Substitutions in a helical minibinder against an MqsR family toxin

Target sequence: MDRKRHKKTPPFRKAKAVYELKTVREILRHPDPNPNVKWVFRKDERNKYEKLGYTLSQALNIVRMLRPKDFDISSPASSDRHAQTVDVYKIQDPYAPREKPRKLYMKFFVRFAETPDQADQLVMISFHD

Starting binder sequence: DRLRRYRRRYEKQLRKLESQLQEYKQDPSLGPEYRKSYRRFIRFLEKEMRIYRRRLRRLDAAQ

Modelled complex:
């Protein structure tokens, strides 16, 4: 690593979230199992929150708790899976013990309905510590 | 009424993407090491905005 150039991310973090948390919470009002929440699978990975020991309901509760102050950055580039800007949030894990605090990293976008027969969808891309 | 809600939503989304685009274009902290990344982000945002503009045109044609 001594002579490899690091790929740098932009230092600019003044951009605002491109998806309203109000919209996210509205999508999450649907009873479980919620057909309007999609979890992205990478090479057969299915449930990232399960690696943390959480149920789906616990994971979605954490998403419901997000506030604008938890916003980190929007990522406008997605080269291989998504043609949409994504929002990144970081929050103190509300289920973590006080003795072992951790932050959770969440990345998602909203796929807006195009026709009256469709519903808006929340697409979760990342959910990990 | 439903079509008006979709139109308003796409227009709002376009305004948010345009705001991000302008921030990348006008960022005074832009150094040489970030220039390629910013250009890539700008091109991606422009592509995404074209998608929403196309959806708006389809809504107009459906009326």
């Amino acid at each position: 690593m001594d002579r490899k150039r690091h790929k740098k991310t932009p230092p600019f973090r003044k951009a605002k979230a491109v998806y309203e948390l109000k919209t996210v919470r509205e999508i999450l009002r649907h009873p479980d199992p919620n057909p309007n929440v999609k979890w992205v699978f990478r090479k057969d990975e299915r449930n990232k929150y399960e690696k943390l020991g959480y149920t789906l309901s616990q994971a979605l509760n954490i998403v419901r708790m997000l506030r604008p102050k938890d916003f980190d950055i929007s990522s406008p580039a997605s080269s291989d899976r998504h043609a949409q800007t994504v929002d990144v949030y970081k929050i103190q894990d509300p289920y973590a013990p006080r003795e072992k605090p951790r932050k959770l990293y969440m990345k998602f976008f909203v796929r807006f309905a195009e026709t009256p027969d469709q519903a808006d969808q929340l697409v979760m891309i990342s959910f990990h510590d | 009424d439903r079509l008006r809600r979709y139109r308003r939503r796409y227009e709002k989304q376009l305004r948010k993407l345009e705001s991000q685009l302008q921030e990348y274009k006008q960022d005074p902290s832009l150094g040489p090491e970030y220039r390629k990344s910013y250009r890539r982000f700008i091109r991606f945002l422009e592509k995404e905005m074209r998608i929403y503009r196309r959806r708006l045109r389809r809504l107009d044609a459906a009326q």

The target was an MqsR family toxin from a type II toxin-antitoxin system of an unclassified Lentisphaerota bacterium, and the site was mostly loops. The binder's first helix ran past target Val18, Glu20 and the loop from Phe112 to Asp120, while its second lay across target Pro10, Pro76, Gln84 and Thr85.

Every structure and effect described here came from computer prediction, not measurement. Each trial altered the template, meaning the best design so far, initially the 63-residue starting binder.

Trial 1 made Y38D and F41L, and the predicted affinity was far lower. Both rings, on the binder's second helix, had rested on target Pro10, and Phe41 also on Pro76. Aromatic faces suit proline, so losing both may have been costly, but the variant had no reliable pose in which to check.

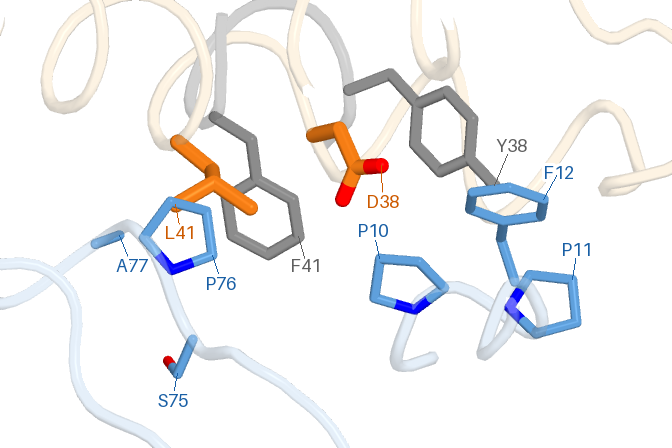
F41L and Y38D near target Pro10 and Pro76, overlaid on the template's pose, with old side chains gray, new ones orange and target residues blue. These views use one predicted model apiece and draw its polar contacts as dashes; the text follows the consensus of the predictions, so the two can differ.

After R9A and F41D in trial 2, the binder was predicted to hold on far more loosely than the template. Binder Arg9 had lain against target Phe112 and formed a salt bridge with Asp120, which alanine cannot do. Aspartate at 41 would bring charge to a nonpolar proline surface. The complex was too uncertain to separate these explanations.

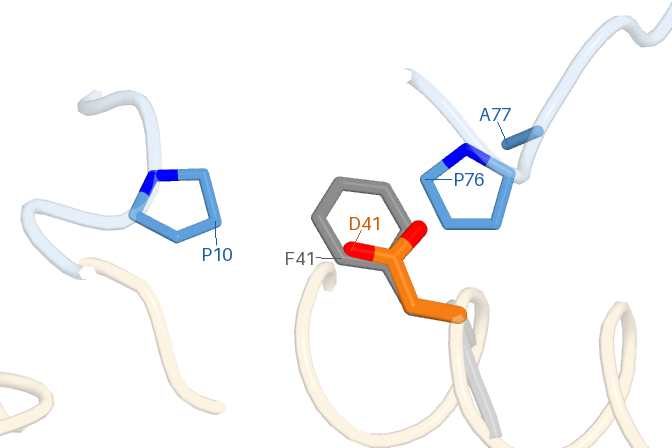
F41D near target Pro10, Pro76 and Ala77, overlaid on the template's pose.

With Q13H and L17A, the binder of trial 3 was expected to grip far more weakly. Gln13, in its first helix, had hydrogen-bonded to the backbone of target Val18 and leaned on Phe112, whereas Leu17 only grazed Val18 and Thr85. No dependable pose emerged, though a rigid histidine ring might struggle to copy glutamine's geometry.

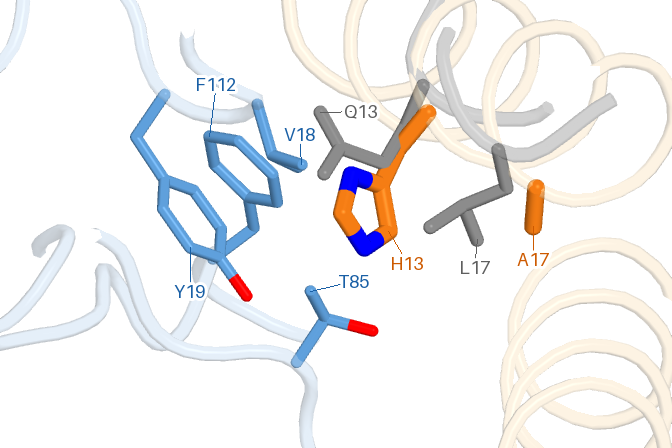
Q13H and L17A beside target Val18, Thr85 and Phe112.

Trial 4 combined K12Q and Q13L, and the computed affinity fell steeply. Glutamine lacks the charge with which binder Lys12 had paired with target Glu20, and a leucine side chain cannot hydrogen-bond to Val18. Two polar links were presumably lost, although the new arrangement was unresolved.

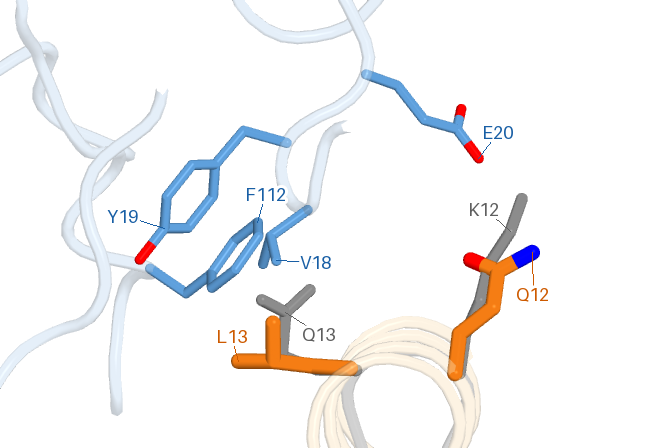
K12Q and Q13L beside target Val18, Glu20 and Phe112.

After Y6H and E48R in trial 5, the modelled hold was much looser, with no trustworthy pose. Binder Tyr6 had touched target Thr115 and Pro116 and hydrogen-bonded to the Thr115 backbone. Glu48, on the second helix, had hydrogen-bonded to both the backbone and side chain of target Thr85. Arginine, a donor rather than an acceptor, seemed a poor substitute.

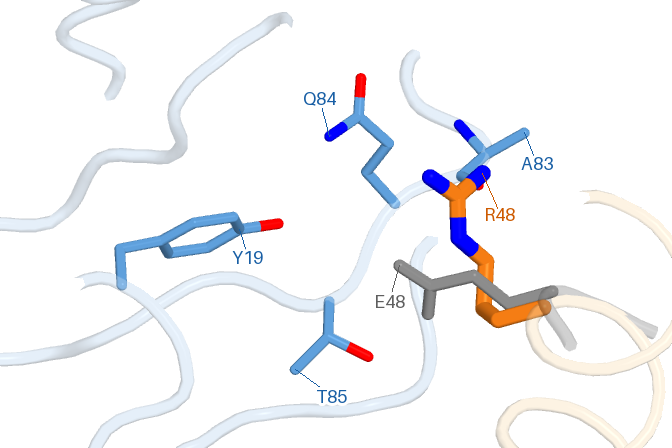
E48R near target Gln84 and Thr85, overlaid on the template's pose.

Once Q13D and Y38F were made in trial 6, the predicted grip was far weaker. Aspartate is shorter than binder Gln13 and lacks its amide donor, so it may have missed the target's Val18 backbone. Phenylalanine kept the ring that had met target Pro10, but without a credible pose neither substitution could be cleared.

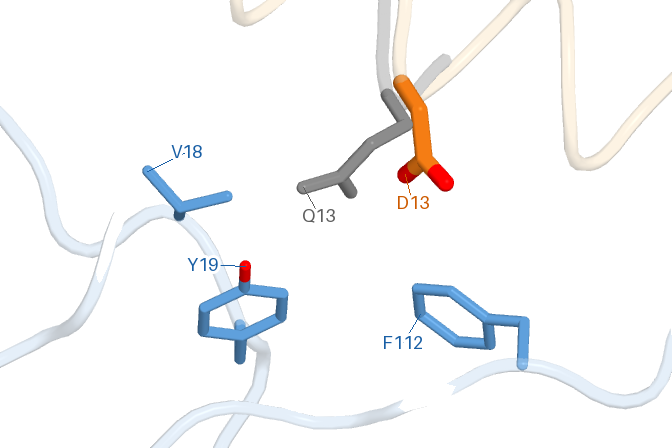
Q13D beside target Val18, Tyr19 and Phe112.

Trial 7 paired Q13I with R40Y, and the predicted affinity was lower. Binder Arg40 had no steady contact with the target, so suspicion fell mainly on isoleucine's inability to replace the hydrogen bond to Val18. Here too, the binder could not be placed with confidence.

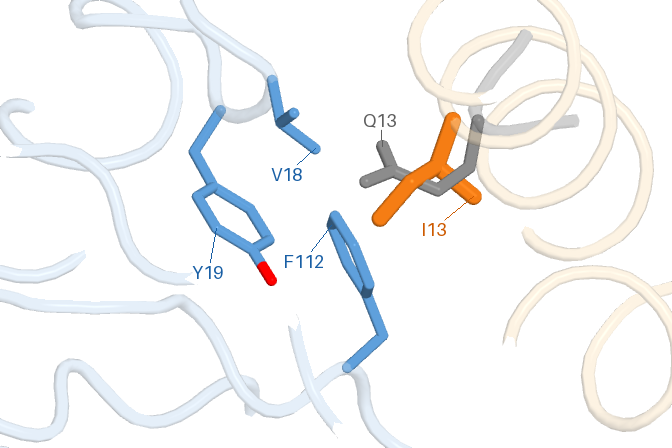
Q13I beside target Val18, Tyr19 and Phe112.

After E48D and R55I in trial 8, the binder was expected to hold on far less tightly. Aspartate shortened the acid facing target Thr85, and isoleucine removed the charge with which binder Arg55 had paired with target Glu114. Either could have weakened the second helix's attachment, but the pose was uncertain.

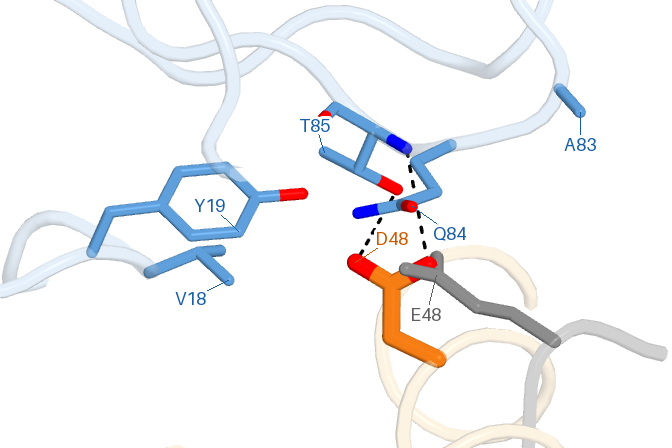
E48D beside target Gln84 and Thr85.

With Y6S and R9K in trial 9, the modelled grip slackened greatly, and no firm pose remained. Serine offers little surface to cover target Thr115 and Pro116. Lysine kept the binder's charge but lacked arginine's broad, flat tip, which may have mattered near target Phe112 and Asp120.

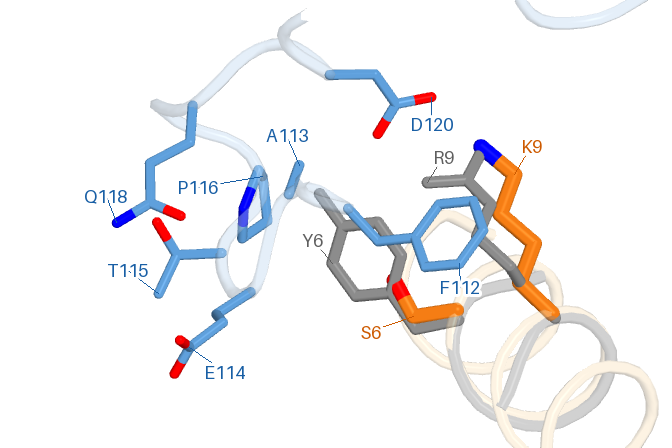
Y6S and R9K near target Phe112, Thr115, Pro116 and Asp120, overlaid on the template's pose.

Trial 10 made Q13S and L17I, and the computed affinity was far lower. Serine can hydrogen-bond, but was probably too short to span from the binder's helix to target Val18. Isoleucine added branching close to the backbone, which helices tolerate less well. The new contacts could not be established.

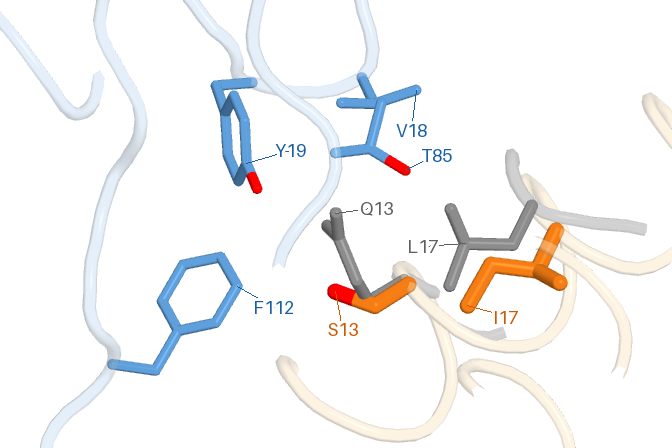
Q13S and L17I near target Val18, Thr85 and Phe112, overlaid on the template's pose.

After Y6R and K16H in trial 11, the predicted hold was far looser. Binder Lys16 had lain against target Val18 and paired with Glu20. Histidine may have fitted Val18 poorly, or arginine may have been too polar for target Pro116; the unreliable pose left both possibilities open.

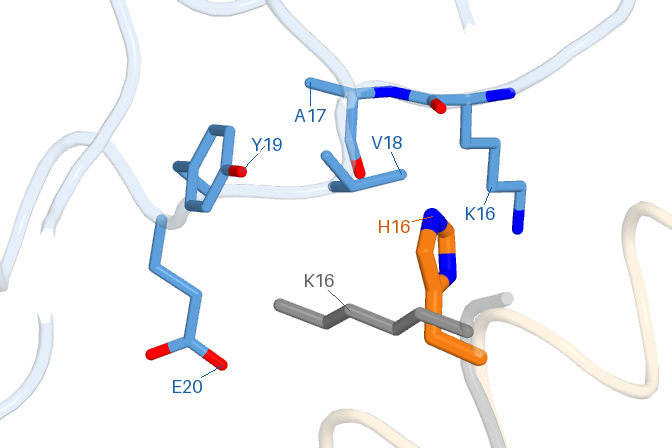
K16H near target Val18 and Glu20, overlaid on the template's pose.

Once F41H and F44A were made in trial 12, the binder was predicted to grip more tightly than the template. Binder Phe41 had covered target Pro10 and Pro76, while histidine kept a ring on Pro76 alone. Phe44 had spread over target Pro76, Ala77, Ser78, Ala83 and Gln84, whereas alanine just brushed the first two. Binder Tyr34 also left target Thr9. These losses did not explain the gain, though less bulk may have let the helix settle. This variant became the template.

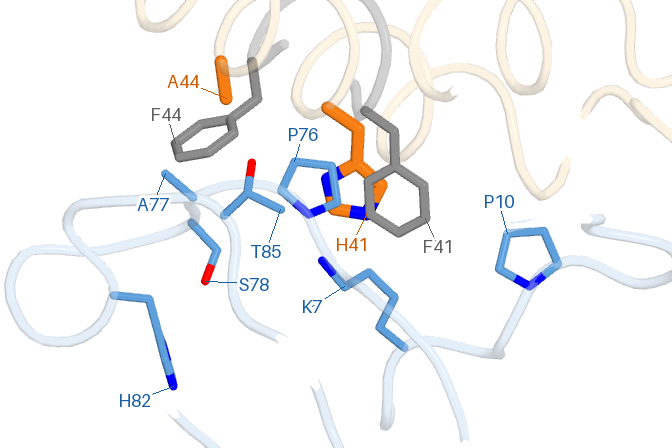
F41H and F44A beside target Pro10, Pro76 and Ala77.

Trial 13 introduced Y6L and E11T, and the predicted affinity was higher. In this template, binder Tyr6 had touched and hydrogen-bonded to target Thr115. Leucine gave up that bond but nestled against Ala113, Thr115 and Pro116, suggesting that nonpolar fit mattered more here. Binder Leu3 also reached target Pro116, Arg9 gained a salt bridge to Glu26, and Tyr34 met Pro10. Position 11 had no steady target contact before or after, though an indirect effect remained possible. Both substitutions were carried forward.

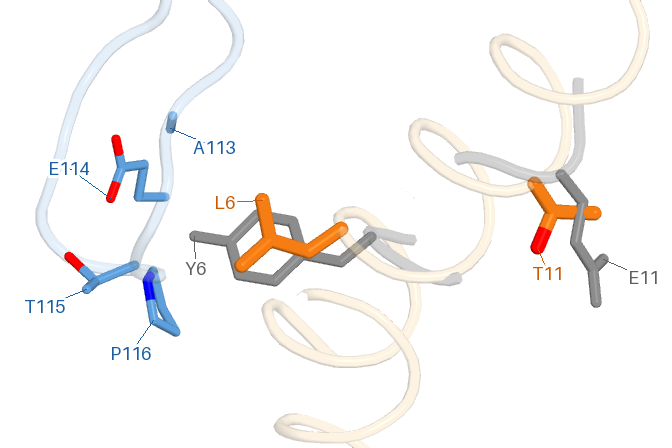
Y6L and E11T, with target Ala113, Thr115 and Pro116.

After K16I and Y34E in trial 14, the binder was expected to hold on more tightly. Isoleucine surrendered the salt bridge to target Glu20 but stayed on Val18, a natural nonpolar partner, and binder Leu17 joined it there. Binder Lys12 drew closer to Glu20, while Gln20 moved against target Lys16, leaving Val18 and losing its hydrogen bond to Ser74. Glu34 gave up tyrosine's contact with target Pro10. Better packing around Val18 may have outweighed the losses, and the pair entered the template.

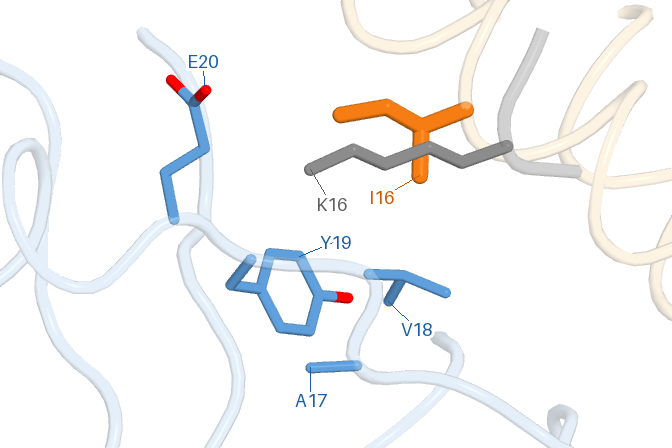
K16I beside target Val18 and Glu20.

With R2P and K12H in trial 15, the modelled grip was about as tight as the template's. Proline, at the start of the binder's first helix, touched target Pro116 as arginine had. His12 replaced the salt bridge to target Glu20 with a hydrogen bond. Binder Arg5 gained a hydrogen bond to the Pro116 backbone, and Ala44 left target Ala77. These exchanges seemed to balance, and the template stayed.

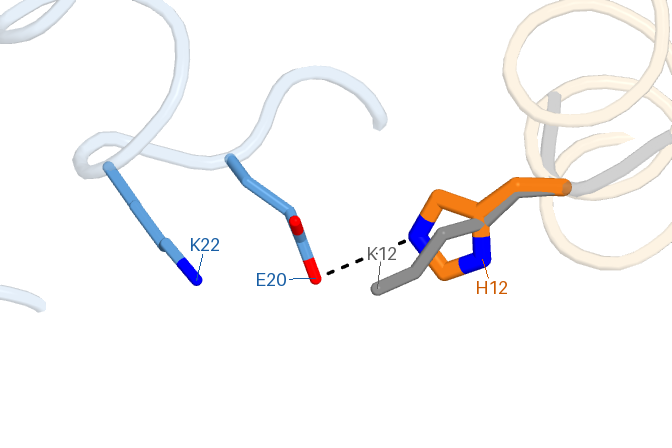
K12H beside target Glu20 and Lys22.

Trial 16 made D27M and S37F, and the computed affinity was lower. Asp27, in the loop between the binder's helices, had touched target Phe12 and formed a salt bridge with Lys14; methionine merely skimmed Pro11. Phe37 reached target Phe12, where serine had only grazed Thr9, but binder Glu23 lost both Phe12 and its salt bridge to target Lys16. The added ring apparently could not repay the lost charge pairs.

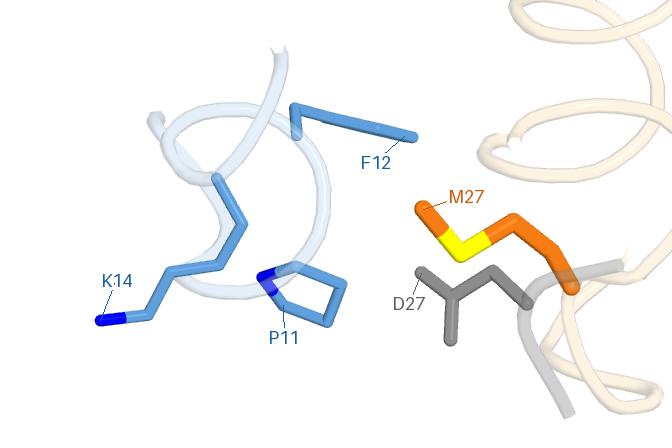
D27M beside target Pro11, Phe12 and Lys14.

After Y24W and R55N in trial 17, the predicted hold was far looser. Tryptophan stayed on target Phe12, as tyrosine had, although binder Glu23 lost contact there. Binder Arg55 had paired with target Glu114 and hydrogen-bonded to the Phe112 backbone, while short, neutral asparagine scarcely reached Glu114. Binder Leu6 also left target Pro116. New contacts, including a hydrogen bond from binder Tyr52 to target Gln84, did not compensate. Losing arginine was the likelier cause, though this was not isolated.

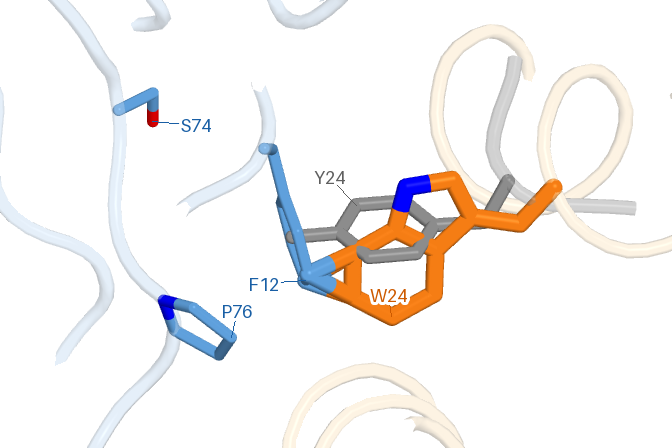
Y24W beside target Phe12, Ser74 and Pro76.

Once L30Q and E48R were made in trial 18, the binder was expected to grip far more loosely. Glutamine put a polar group in the binder's loop where leucine had covered target Phe12, and arginine again reversed the charge facing target Thr85. Both looked like mismatches, but no convincing pose was available to confirm it.

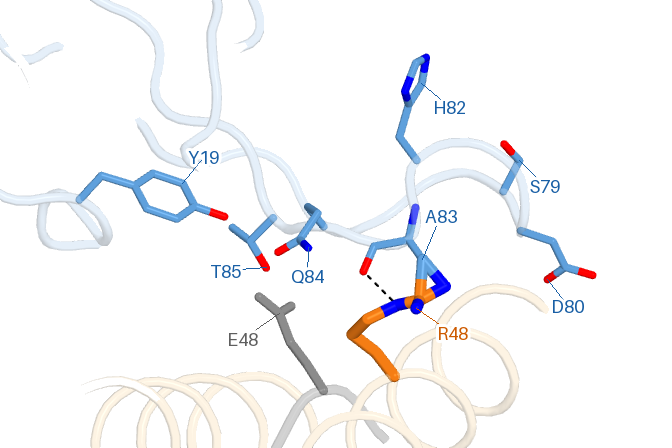
E48R beside target Ala83, Gln84 and Thr85.

Trial 19 combined I16L and E48D, and the predicted affinity was far lower. Leucine made only glancing contact with target Val18, where isoleucine had fitted closely. Aspartate kept the contact with target Gln84 and the hydrogen bonds to Thr85. However, binder Glu23, Asp27 and Leu30 all left target Phe12, even as His41 reached it and Ala44 met Pro76. Perhaps the shorter acid held its bonds by shifting the binder, or leucine seated it differently.

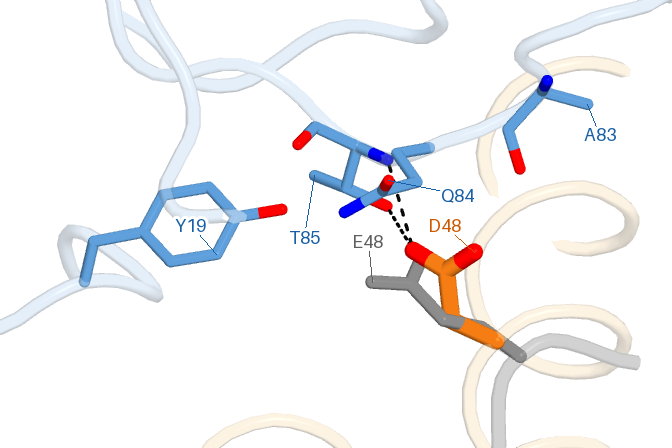
E48D beside target Gln84 and Thr85.

The best design overall was therefore that of trial 14, carrying Y6L, E11T, K16I, Y34E, F41H and F44A. It had a confidently modelled interface and was predicted to bind far better than the starting binder.

Final binder sequence: DRLRRLRRRYTKQLRILESQLQEYKQDPSLGPEERKSYRRHIRALEKEMRIYRRRLRRLDAAQ

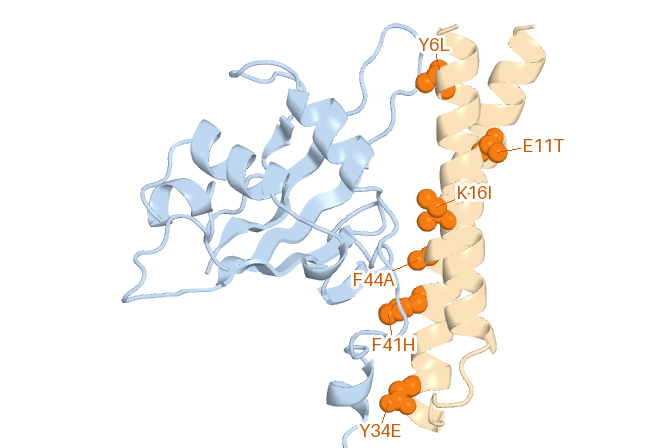
The final complex, with the target pale blue, the binder pale orange and side chains that differ from the start as orange spheres.

So what did this target want? Because substitutions came in pairs, each preference is an inference. Along the binder's first helix, the predictions favored leucine at 6 against target Ala113, Thr115 and Pro116, arginine at 9 between Glu26 and Asp120, glutamine at 13 for the Val18 backbone, and isoleucine at 16 on the Val18 side chain. At 12, lysine or histidine could serve target Glu20.

Around the binder's turn, they favored acids at 23 and 27 for target Lys16 and Lys14, with Tyr24 and Leu30 covering Phe12. On the second helix, they favored histidine at 41 with alanine at 44, glutamate at 48 for target Thr85, and arginine at 55 for Glu114. They argued against replacing binder Gln13, shortening or reversing the acid at 48, removing the charges at 9, 27 or 55, and assuming that a bulkier side chain or a chemically similar one would fit as well.